# Shaping a minibinder against a plant UAS domain-containing protein

The target is a UAS domain-containing protein from flowering plants (Mesangiospermae), possibly just one domain of it: MGHLTRAKLEASSLDKWLLINLQSTEEFSSHMLNRDTWANEAVAQTIRSNFIFWQVYQDTGEGRKVCTYYHLVSVPAILLIDPITGQKMRGWSGMVYPDSLLEDLMPYLEKGPKEHHAAQPQKRPRKVDQETSMVRQ

The starting design is a helical minibinder of 70 residues: QVIKLLRRFRRRFLKIAKENGLGDSDKEDVNLLIAQALQAYKKYKNTDNEEEFIRKLKKKFERELRRLRQ

Predicted complex (target, then binder):
């Protein structure tokens, strides 16, 4: 199963953010990303060490699912996904150069998804007894 | 805390490189130094040695900045 679900499960089990490279063989920017950004040594090392990287083409079933789910309007697209919730944390469209991508990824390199979620207090009110006005927040 | 150090180092490195007329190879160099530092940091994150690692990393970065000014 080479689906988005498998990629999320792998990322979640390894406590790594999911980075999706949505490509088209017909877009020059996809070729530029492959040549200049994904092949860059610092980018490759950073991604290999800190993320689950999943490449998918827009003209496949899985590629179309990604485009529909995240409401993507153009390709190539790079998506940073919380593997636990499926939420898009960040997106890029078109060509993104190595130095820009690395700078944009930095906030996500210190904490993985589990640590990110552990820092978020549970906001749902409890039904057991006195629920406070905190529900409105 | 380590991310702030990495961002500051990258900014300072590229500022000095730009003043010296250096180009795309300097961007590649600093990005690789940062990637290597992050990989090493994972061993020390959330350990008793984390603060010592960060102090040593700061010293290493200051040496790199001095080397770049030469």
């Amino acid at each position: 199963m080479g689906h988005l679900t498998r990629a999320k499960l792998e990322a979640s089990s390894l406590d790594k953010w999911l980075l999706i490279n949505l490509q088209s063989t017909e877009e020059f920017s996809s070729h530029m990303l492959n040549r200049d950004t994904w092949a860059n040594e610092a980018v490759a090392q950073t991604i290999r060490s800190n993320f689950i990287f999943w490449q998918v083409y827009q003209d496949t079933g899985e590629g179309r699912k990604v485009c529909t789910y995240y409401h993507l309007v153009s390709v190539p697209a790079i998506l940073l996904i919380d593997p636990i919730t499926g939420q898009k944390m960040r997106g890029w469209s078109g060509m993104v150069y190595p130095d820009s991508l690395l700078e944009d990824l930095m906030p996500y390199l210190e904490k993985g998804p589990k640590e990110h979620h552990a820092a978020q207090p549970q906001k749902r009110p409890r039904k057991v007894d006195q629920e406070t006005s905190m529900v409105r927040q | 805390q380590v991310i702030k150090l990495l961002r500051r180092f990258r900014r300072r490195f590229l500022k000095i490189a730009k003043e010296n007329g250096l180009g795309d190879s300097d961007k590649e160099d600093v990005n690789l130094l940062i990637a290597q530092a992050l990989q090493a940091y994972k061993k020390y994150k959330n350990t008793d040695n984390e603060e010592e690692f960060i102090r040593k990393l700061k010293k290493k970065f200051e040496r790199e900045l001095r080397r770049l000014r030469q």

The site has two parts. One runs from the target's loop residue N40 through the helical, mostly polar E41, A42, Q45, T46, S49 and N50. The other, also helical, mixes acidic D99, E103, D104 and E110 with nonpolar P98, L102, M106, P107 and L109.

The binder's helix 1 lays I3 and R7 against target M106 and pairs R10 with target D99 and E103. Helix 2 spans both parts of the site, from K27 beside target D99 to K42 beside target S49 and N50.

All structures and binding outcomes here are computed, and none has been checked by experiment. Each round makes replacements in the binder and compares the result with the working design, the best one so far.

## Round 1: L38F

L38F, in helix 2, raises predicted affinity. Leucine packs against target L109, and phenylalanine keeps that contact while reaching target N50, plausibly because its ring covers more surface. Elsewhere, binder R7 gains a salt bridge to target E103, and binder Q1 loses its backbone hydrogen bond to target E110. F38 enters the working design.

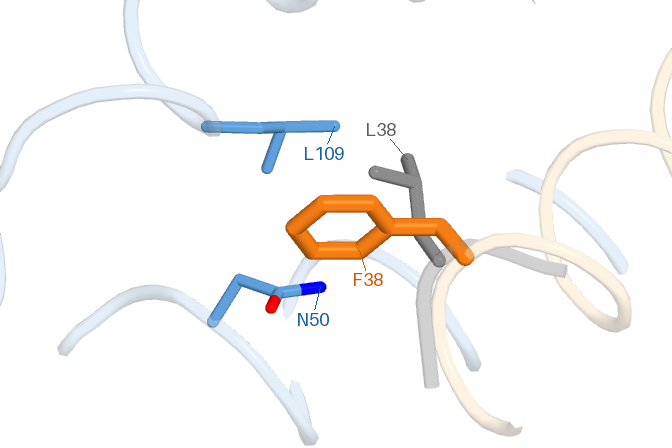
L38F beside target N50 and L109, with the old side chain gray, the new one orange and target residues blue. Here and below, any dashes link polar atoms that lie close in one sampled model; the text counts only contacts that most of the models share.

## Round 2: R7F and A35T

R7F in helix 1 and A35T in helix 2 are together expected to hurt badly. Arginine had paired with target E103 and rested on M106 and P107, while alanine only grazed target A42, Q45 and T46. The variant has no reliable modelled placement. Losing a charge pair or crowding a close approach could be responsible, and both replacements are dropped.

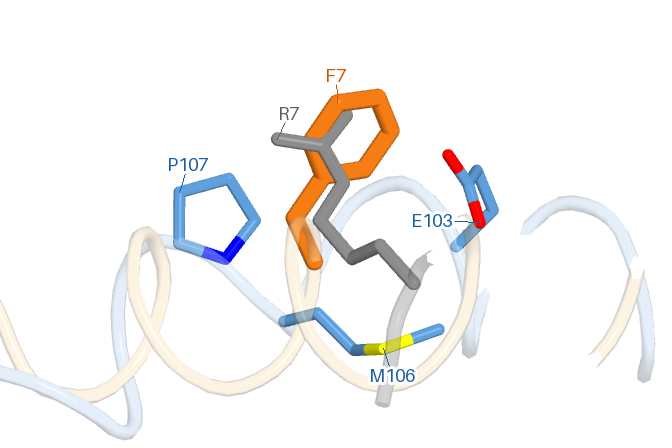
R7F overlaid on the earlier design's pose, with target E103, M106 and P107.

## Round 3: N31Q

With N31Q in helix 2, predicted affinity falls sharply. Asparagine lay against target L102, and glutamine offers the same amide one carbon farther out. The variant cannot be placed with confidence, so no contacts explain the loss. N31 stays for now.

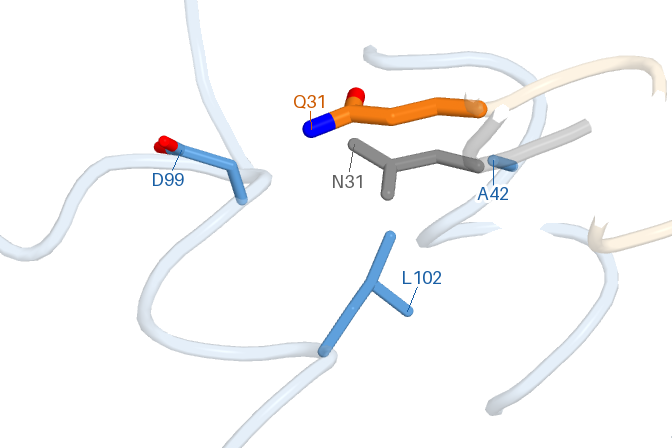
N31Q overlaid on the earlier design's pose, with target A42, D99 and L102.

## Round 4: K27R

K27R, in helix 2, is expected to enhance affinity. Lysine formed a salt bridge with target D99, yet arginine only brushes it, so the local contact does not explain the gain. Elsewhere, binder R11 pairs with target E103, and binder E28 hydrogen-bonds to the backbone of target A42, though it also nears the like-charged E41. R27 is kept.

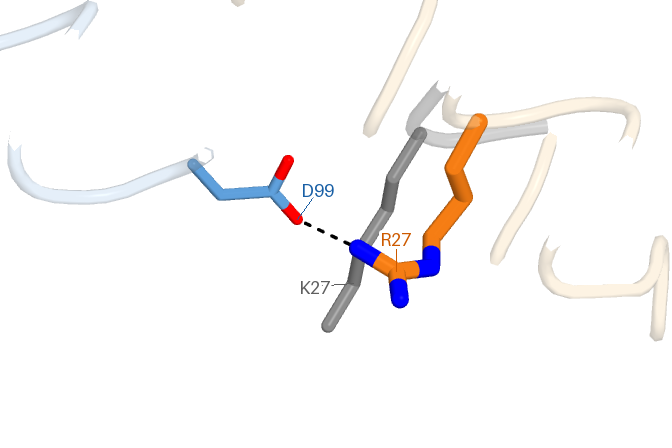
K27R next to target D99.

## Round 5: R27E

Reversing that charge with R27E is expected to reduce affinity greatly. Arginine sat at the edge of target D99, and with glutamate no dependable pose emerges. Repulsion between the carboxylates is a reasonable inference, since both lysine and arginine are accommodated here. R27 remains.

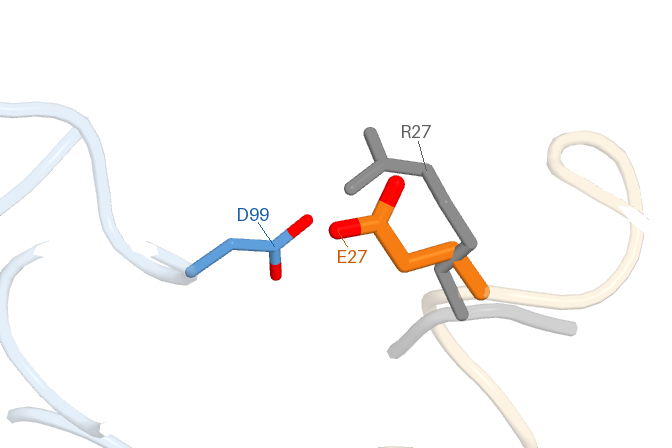
R27E overlaid on the earlier design's pose, with target D99.

## Round 6: I34V, Q36Y and Q39N

Predicted affinity falls when helix 2 takes I34V, Q36Y and Q39N. Valine packs on target M106 and tyrosine on target Q45, both firmer contacts than before. Position 39 still only skims target Q45, S49 and N50. However, binder E28 loses its hydrogen bonds to target N40 and A42, along with its unfavorable approach to E41. Added packing evidently guarantees no gain, and the set is discarded with no single cause identified.

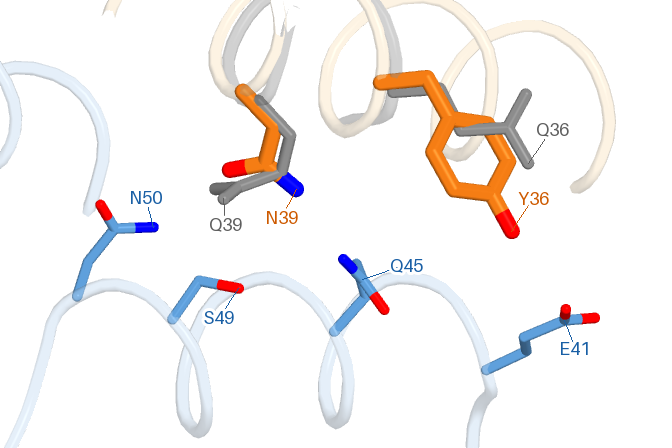
Q39N and Q36Y with target E41, Q45, S49 and N50.

## Round 7: R10F and N31Q

Combining R10F in helix 1 with N31Q in helix 2 is expected to help. Phenylalanine gives up arginine's salt bridges to target D99 and E103 and instead packs against both, and against M106. Even acidic side chains offer carbon surface to a ring. Glutamine keeps asparagine's hydrogen bond to target D99 and its contact with L102, and adds a hydrogen bond to N40.

Binder L14 and A35 settle onto target D99 and A42 respectively, while binder R7 loses its salt bridge. Both replacements are carried forward. N31Q alone fared poorly in round 3, so its effect seems to depend on its surroundings, which now include F10 and R27.

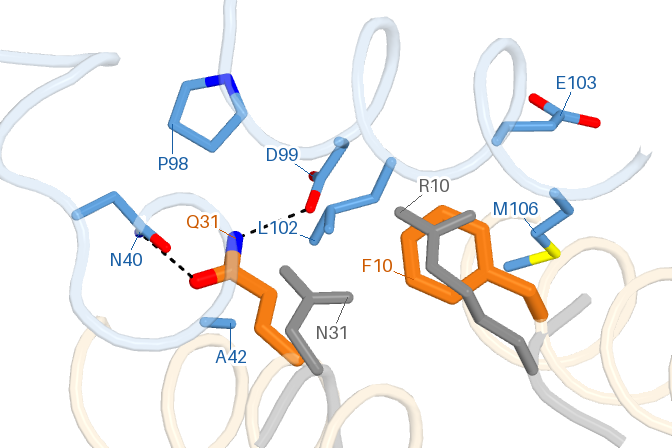
R10F and N31Q among target N40, D99, L102, E103 and M106.

## Round 8: I3L

I3L, early in helix 1, lowers predicted affinity. Isoleucine touches target M106, L109 and E110, whereas leucine retains only M106, and binder F38 slips off target N50. The two isomers are equally large, so the position of the branch probably matters. I3 is retained.

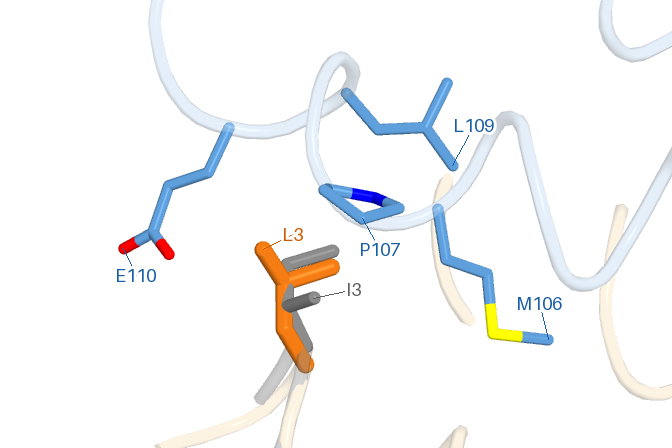
I3L facing target M106, P107, L109 and E110.

## Round 9: F38I

F38I, in helix 2, is expected to hurt. Isoleucine holds target L109 but lacks the ring's contact with N50. Binder Q39 also loses its contacts with target S49 and N50, although binder F10 gains L102. A side chain branched close to the backbone may fit this spot less well, and F38 stays.

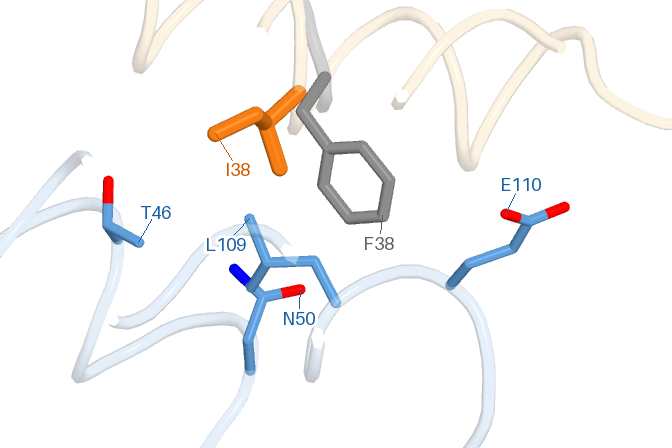
F38I near target T46, N50, L109 and E110.

## Round 10: I16A, Q36N and F38L

Predicted affinity rises with I16A in helix 1 plus Q36N and F38L in helix 2. Position 16 has no lasting target contact before or after. Asparagine 36 hydrogen-bonds to target Q45, which glutamine only grazed, and leucine 38 trades target N50 for M106 while keeping L109.

Binder R7 now packs on target E103 and hydrogen-bonds to its backbone, and binder F10 shifts from target M106 to L102. All three replacements join the working design. The credit belongs to the set, so this does not show that leucine alone beats phenylalanine.

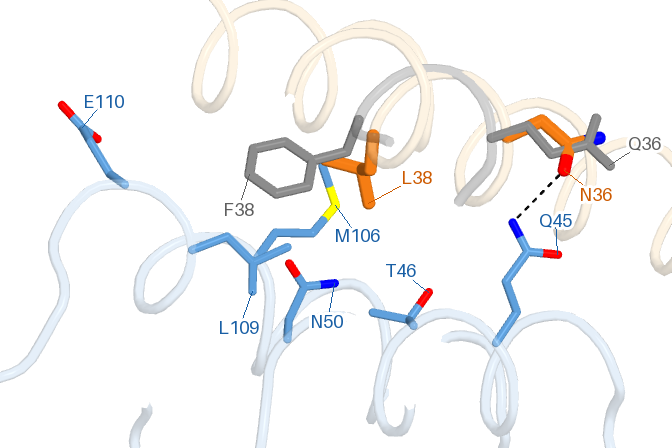
F38L and Q36N with target Q45, N50, M106 and L109.

## Round 11: A35V, L38F and I54E

A35V and L38F in helix 2, with I54E in helix 3, are expected to reduce affinity steeply. Valine still touches target A42 but lacks alanine's backbone hydrogen bond to Q45. Phenylalanine contacts only target L109, and binder I34 also leaves M106. Position 54 makes no stable target contact, though a charge there could disturb the binder's fold. The causes cannot be separated, and nothing is kept.

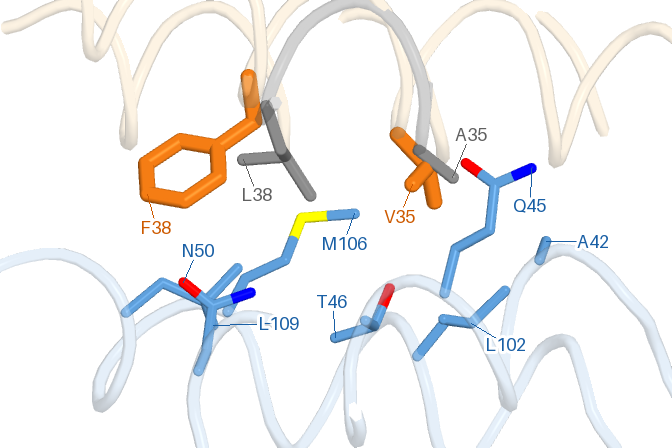
A35V and L38F with target A42, Q45, M106 and L109.

## Round 12: L14Y, L32I and K42V

A large fall in predicted affinity follows L14Y in helix 1 with L32I and K42V in helix 2. Tyrosine loosens leucine's contact with target D99, while isoleucine preserves the packing on target E41 and A42. Valine has no side-chain donor to replace lysine's hydrogen bond to the backbone of target S49. Binder R7 also leaves target E103. These losses may add up, and the working design stands.

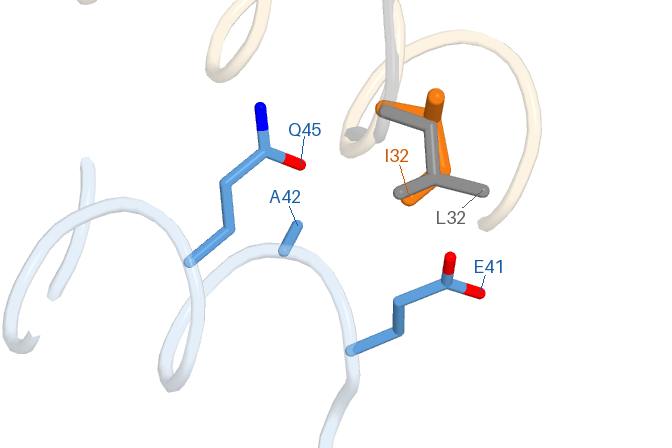
L32I beside target E41, A42 and Q45.

## Round 13: I3V and L32A

Shrinking two side chains, with I3V in helix 1 and L32A in helix 2, is expected to hurt severely. Valine keeps target M106 and E110 but exchanges L109 for P107. Alanine barely reaches target A42, where leucine covered both E41 and A42. Thinner packing in both parts of the site is a likely cause, and neither replacement is adopted.

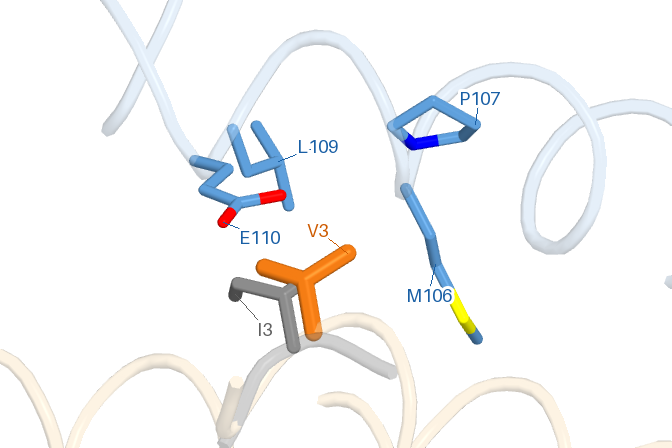
I3V with target M106, P107, L109 and E110.

## Round 14: I3V and K45L

Pairing I3V with K45L, in the loop after helix 2, sends predicted affinity far down. Valine again misses target L109, and leucine loses lysine's faint contact with target E110. Binder R7 and I34 also come away from target E103 and M106 respectively. Suspicion falls on the recurring valine, though it is not tested alone. The pair is set aside.

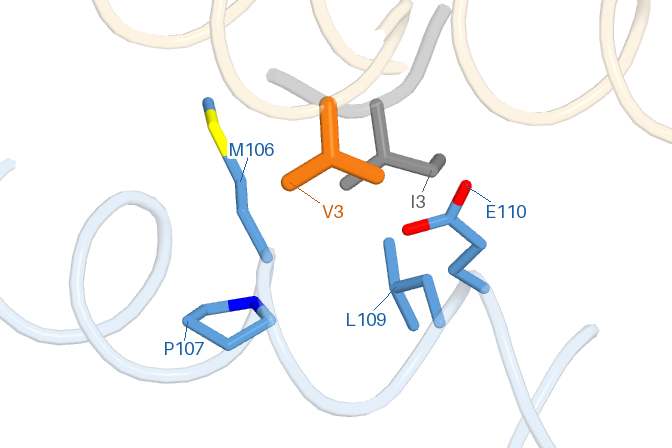
I3V near target M106, P107, L109 and E110.

## Round 15: A35R

A35R, in helix 2, is expected to reduce affinity drastically. Alanine sits against target A42, with its backbone hydrogen-bonded to Q45, and the arginine variant finds no credible pose. The helix probably passes too close to admit a long side chain, which fits the earlier setbacks involving threonine and valine. A35 remains.

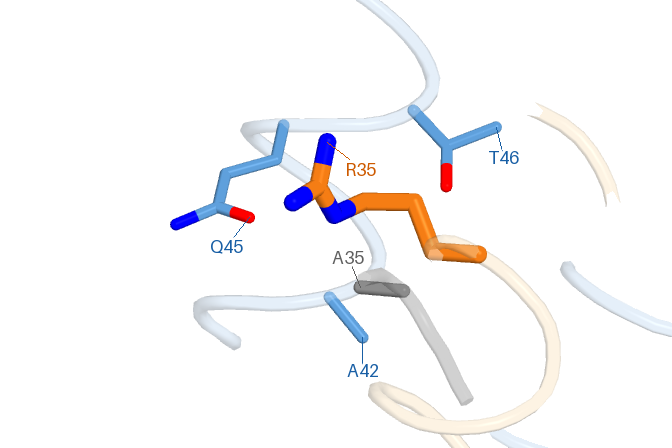
A35R overlaid on the earlier design's pose, with target A42, Q45 and T46.

## Round 16: V2F and I54E

Predicted affinity drops with V2F in helix 1 and I54E in helix 3. Neither position holds a target contact before or after. Still, binder R7 loses its hydrogen bond to target E103, and binder I34 leaves target M106 as F10 moves onto it. The effect is presumably indirect, and both replacements are left out.

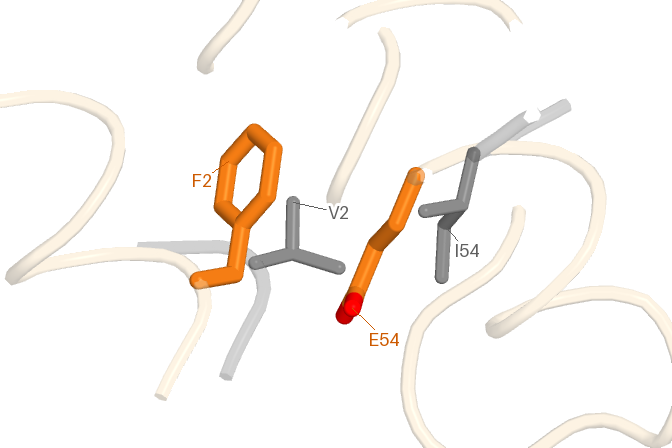
V2F and I54E, with no target residue close enough to be drawn.

## Round 17: K4P, Q31E and L32I

K4P in helix 1, with Q31E and L32I in helix 2, is expected to hurt greatly. Proline loses lysine's light touch on target E110 and may distort the helix. Glutamate keeps target N40 and L102 but replaces the hydrogen bond to D99 with a meeting of like charges, and binder R27 loses its salt bridge there. Isoleucine packs on target E41 and A42, as leucine did. Proline and repulsion are both plausible causes, and the set is dropped.

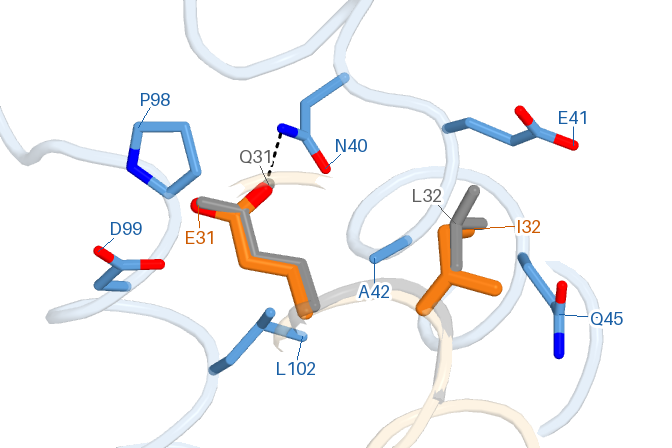
Q31E and L32I with target N40, E41, A42, D99 and L102.

## Round 18: V2F and A35V

V2F in helix 1 and A35V in helix 2 lower predicted affinity. Position 2 stays clear of the target. Valine only grazes target A42, Q45, T46 and L102, without alanine's packing or backbone hydrogen bond, and binder Q39 loses its bond to target S49. Extra bulk may displace helix 2, though V2F could contribute. Neither is kept.

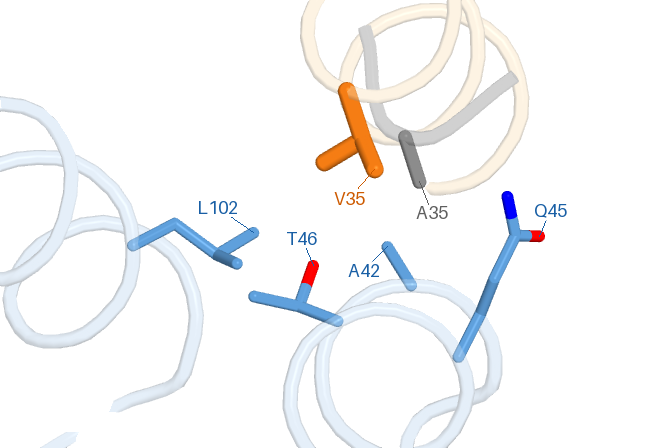
A35V among target A42, Q45, T46 and L102.

## Round 19: I3V and Q39N

With I3V in helix 1 and Q39N in helix 2, predicted affinity falls a long way. Asparagine keeps glutamine's hydrogen bond to target S49 and adds one to N50, while binder K45 pairs with target E115. Yet valine again misses target L109, binder I34 leaves target M106, and binder R7 loses its bond to target E103. The polar gains apparently cannot offset these losses, so the working design is unchanged.

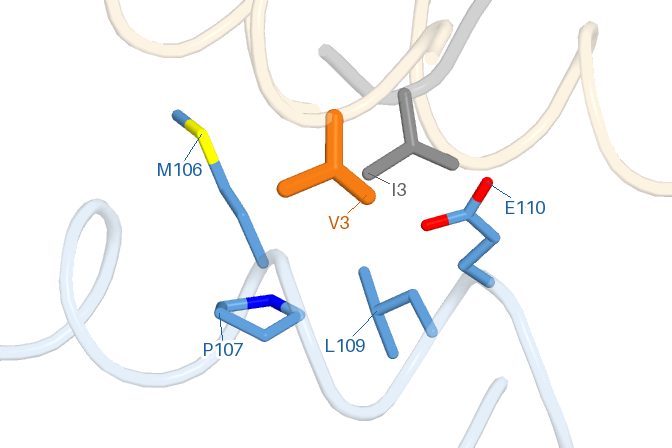
I3V alongside target M106, P107, L109 and E110.

## The resulting design

The best design overall is the one from round 10: QVIKLLRRFFRRFLKAAKENGLGDSDREDVQLLIANALQAYKKYKNTDNEEEFIRKLKKKFERELRRLRQ

It differs from the start by R10F, I16A, K27R, N31Q and Q36N, with position 38 back at leucine. Its predicted affinity is far higher, and its interface is modelled with confidence.

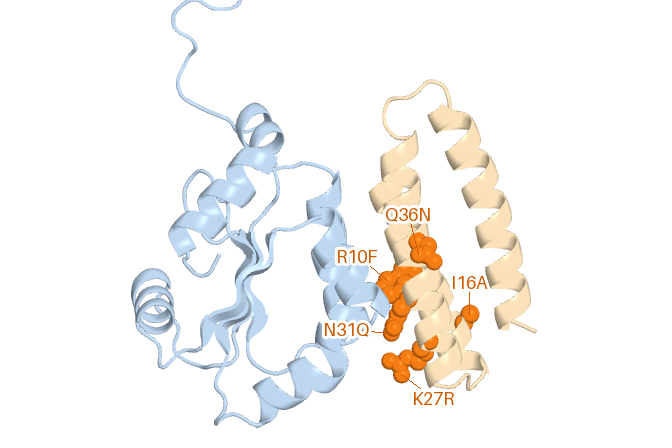
The final complex, with the target pale blue, the binder pale orange and the side chains that differ from the start as orange spheres.

## What this target wants from a binder

The predictions favor nonpolar cover over target M106 and L109, supplied by binder I3, I34 and L38. Isoleucine is preferred at position 3, where leucine and valine both miss target L109. Position 38 takes leucine or phenylalanine, depending on context.

Around target D99, L102 and E103, they favor positive charges at binder positions 7, 11 and 27, with L14 packing alongside. F10 and Q31 do well as a pair, the ring lying across this patch and the amide linking target N40 and D99.

Along the more polar stretch, they favor binder L32 on target E41 and A42, a small alanine at 35, and hydrogen-bonding side chains at 36, 39 and 42 facing target Q45 and S49.

The predictions argue against acidic residues at binder positions 27 and 31, bulk at 35, and trimming the nonpolar side chains at 3 and 32. Several of these preferences rest on combined replacements, so they are best applied together and reassessed when neighboring residues change.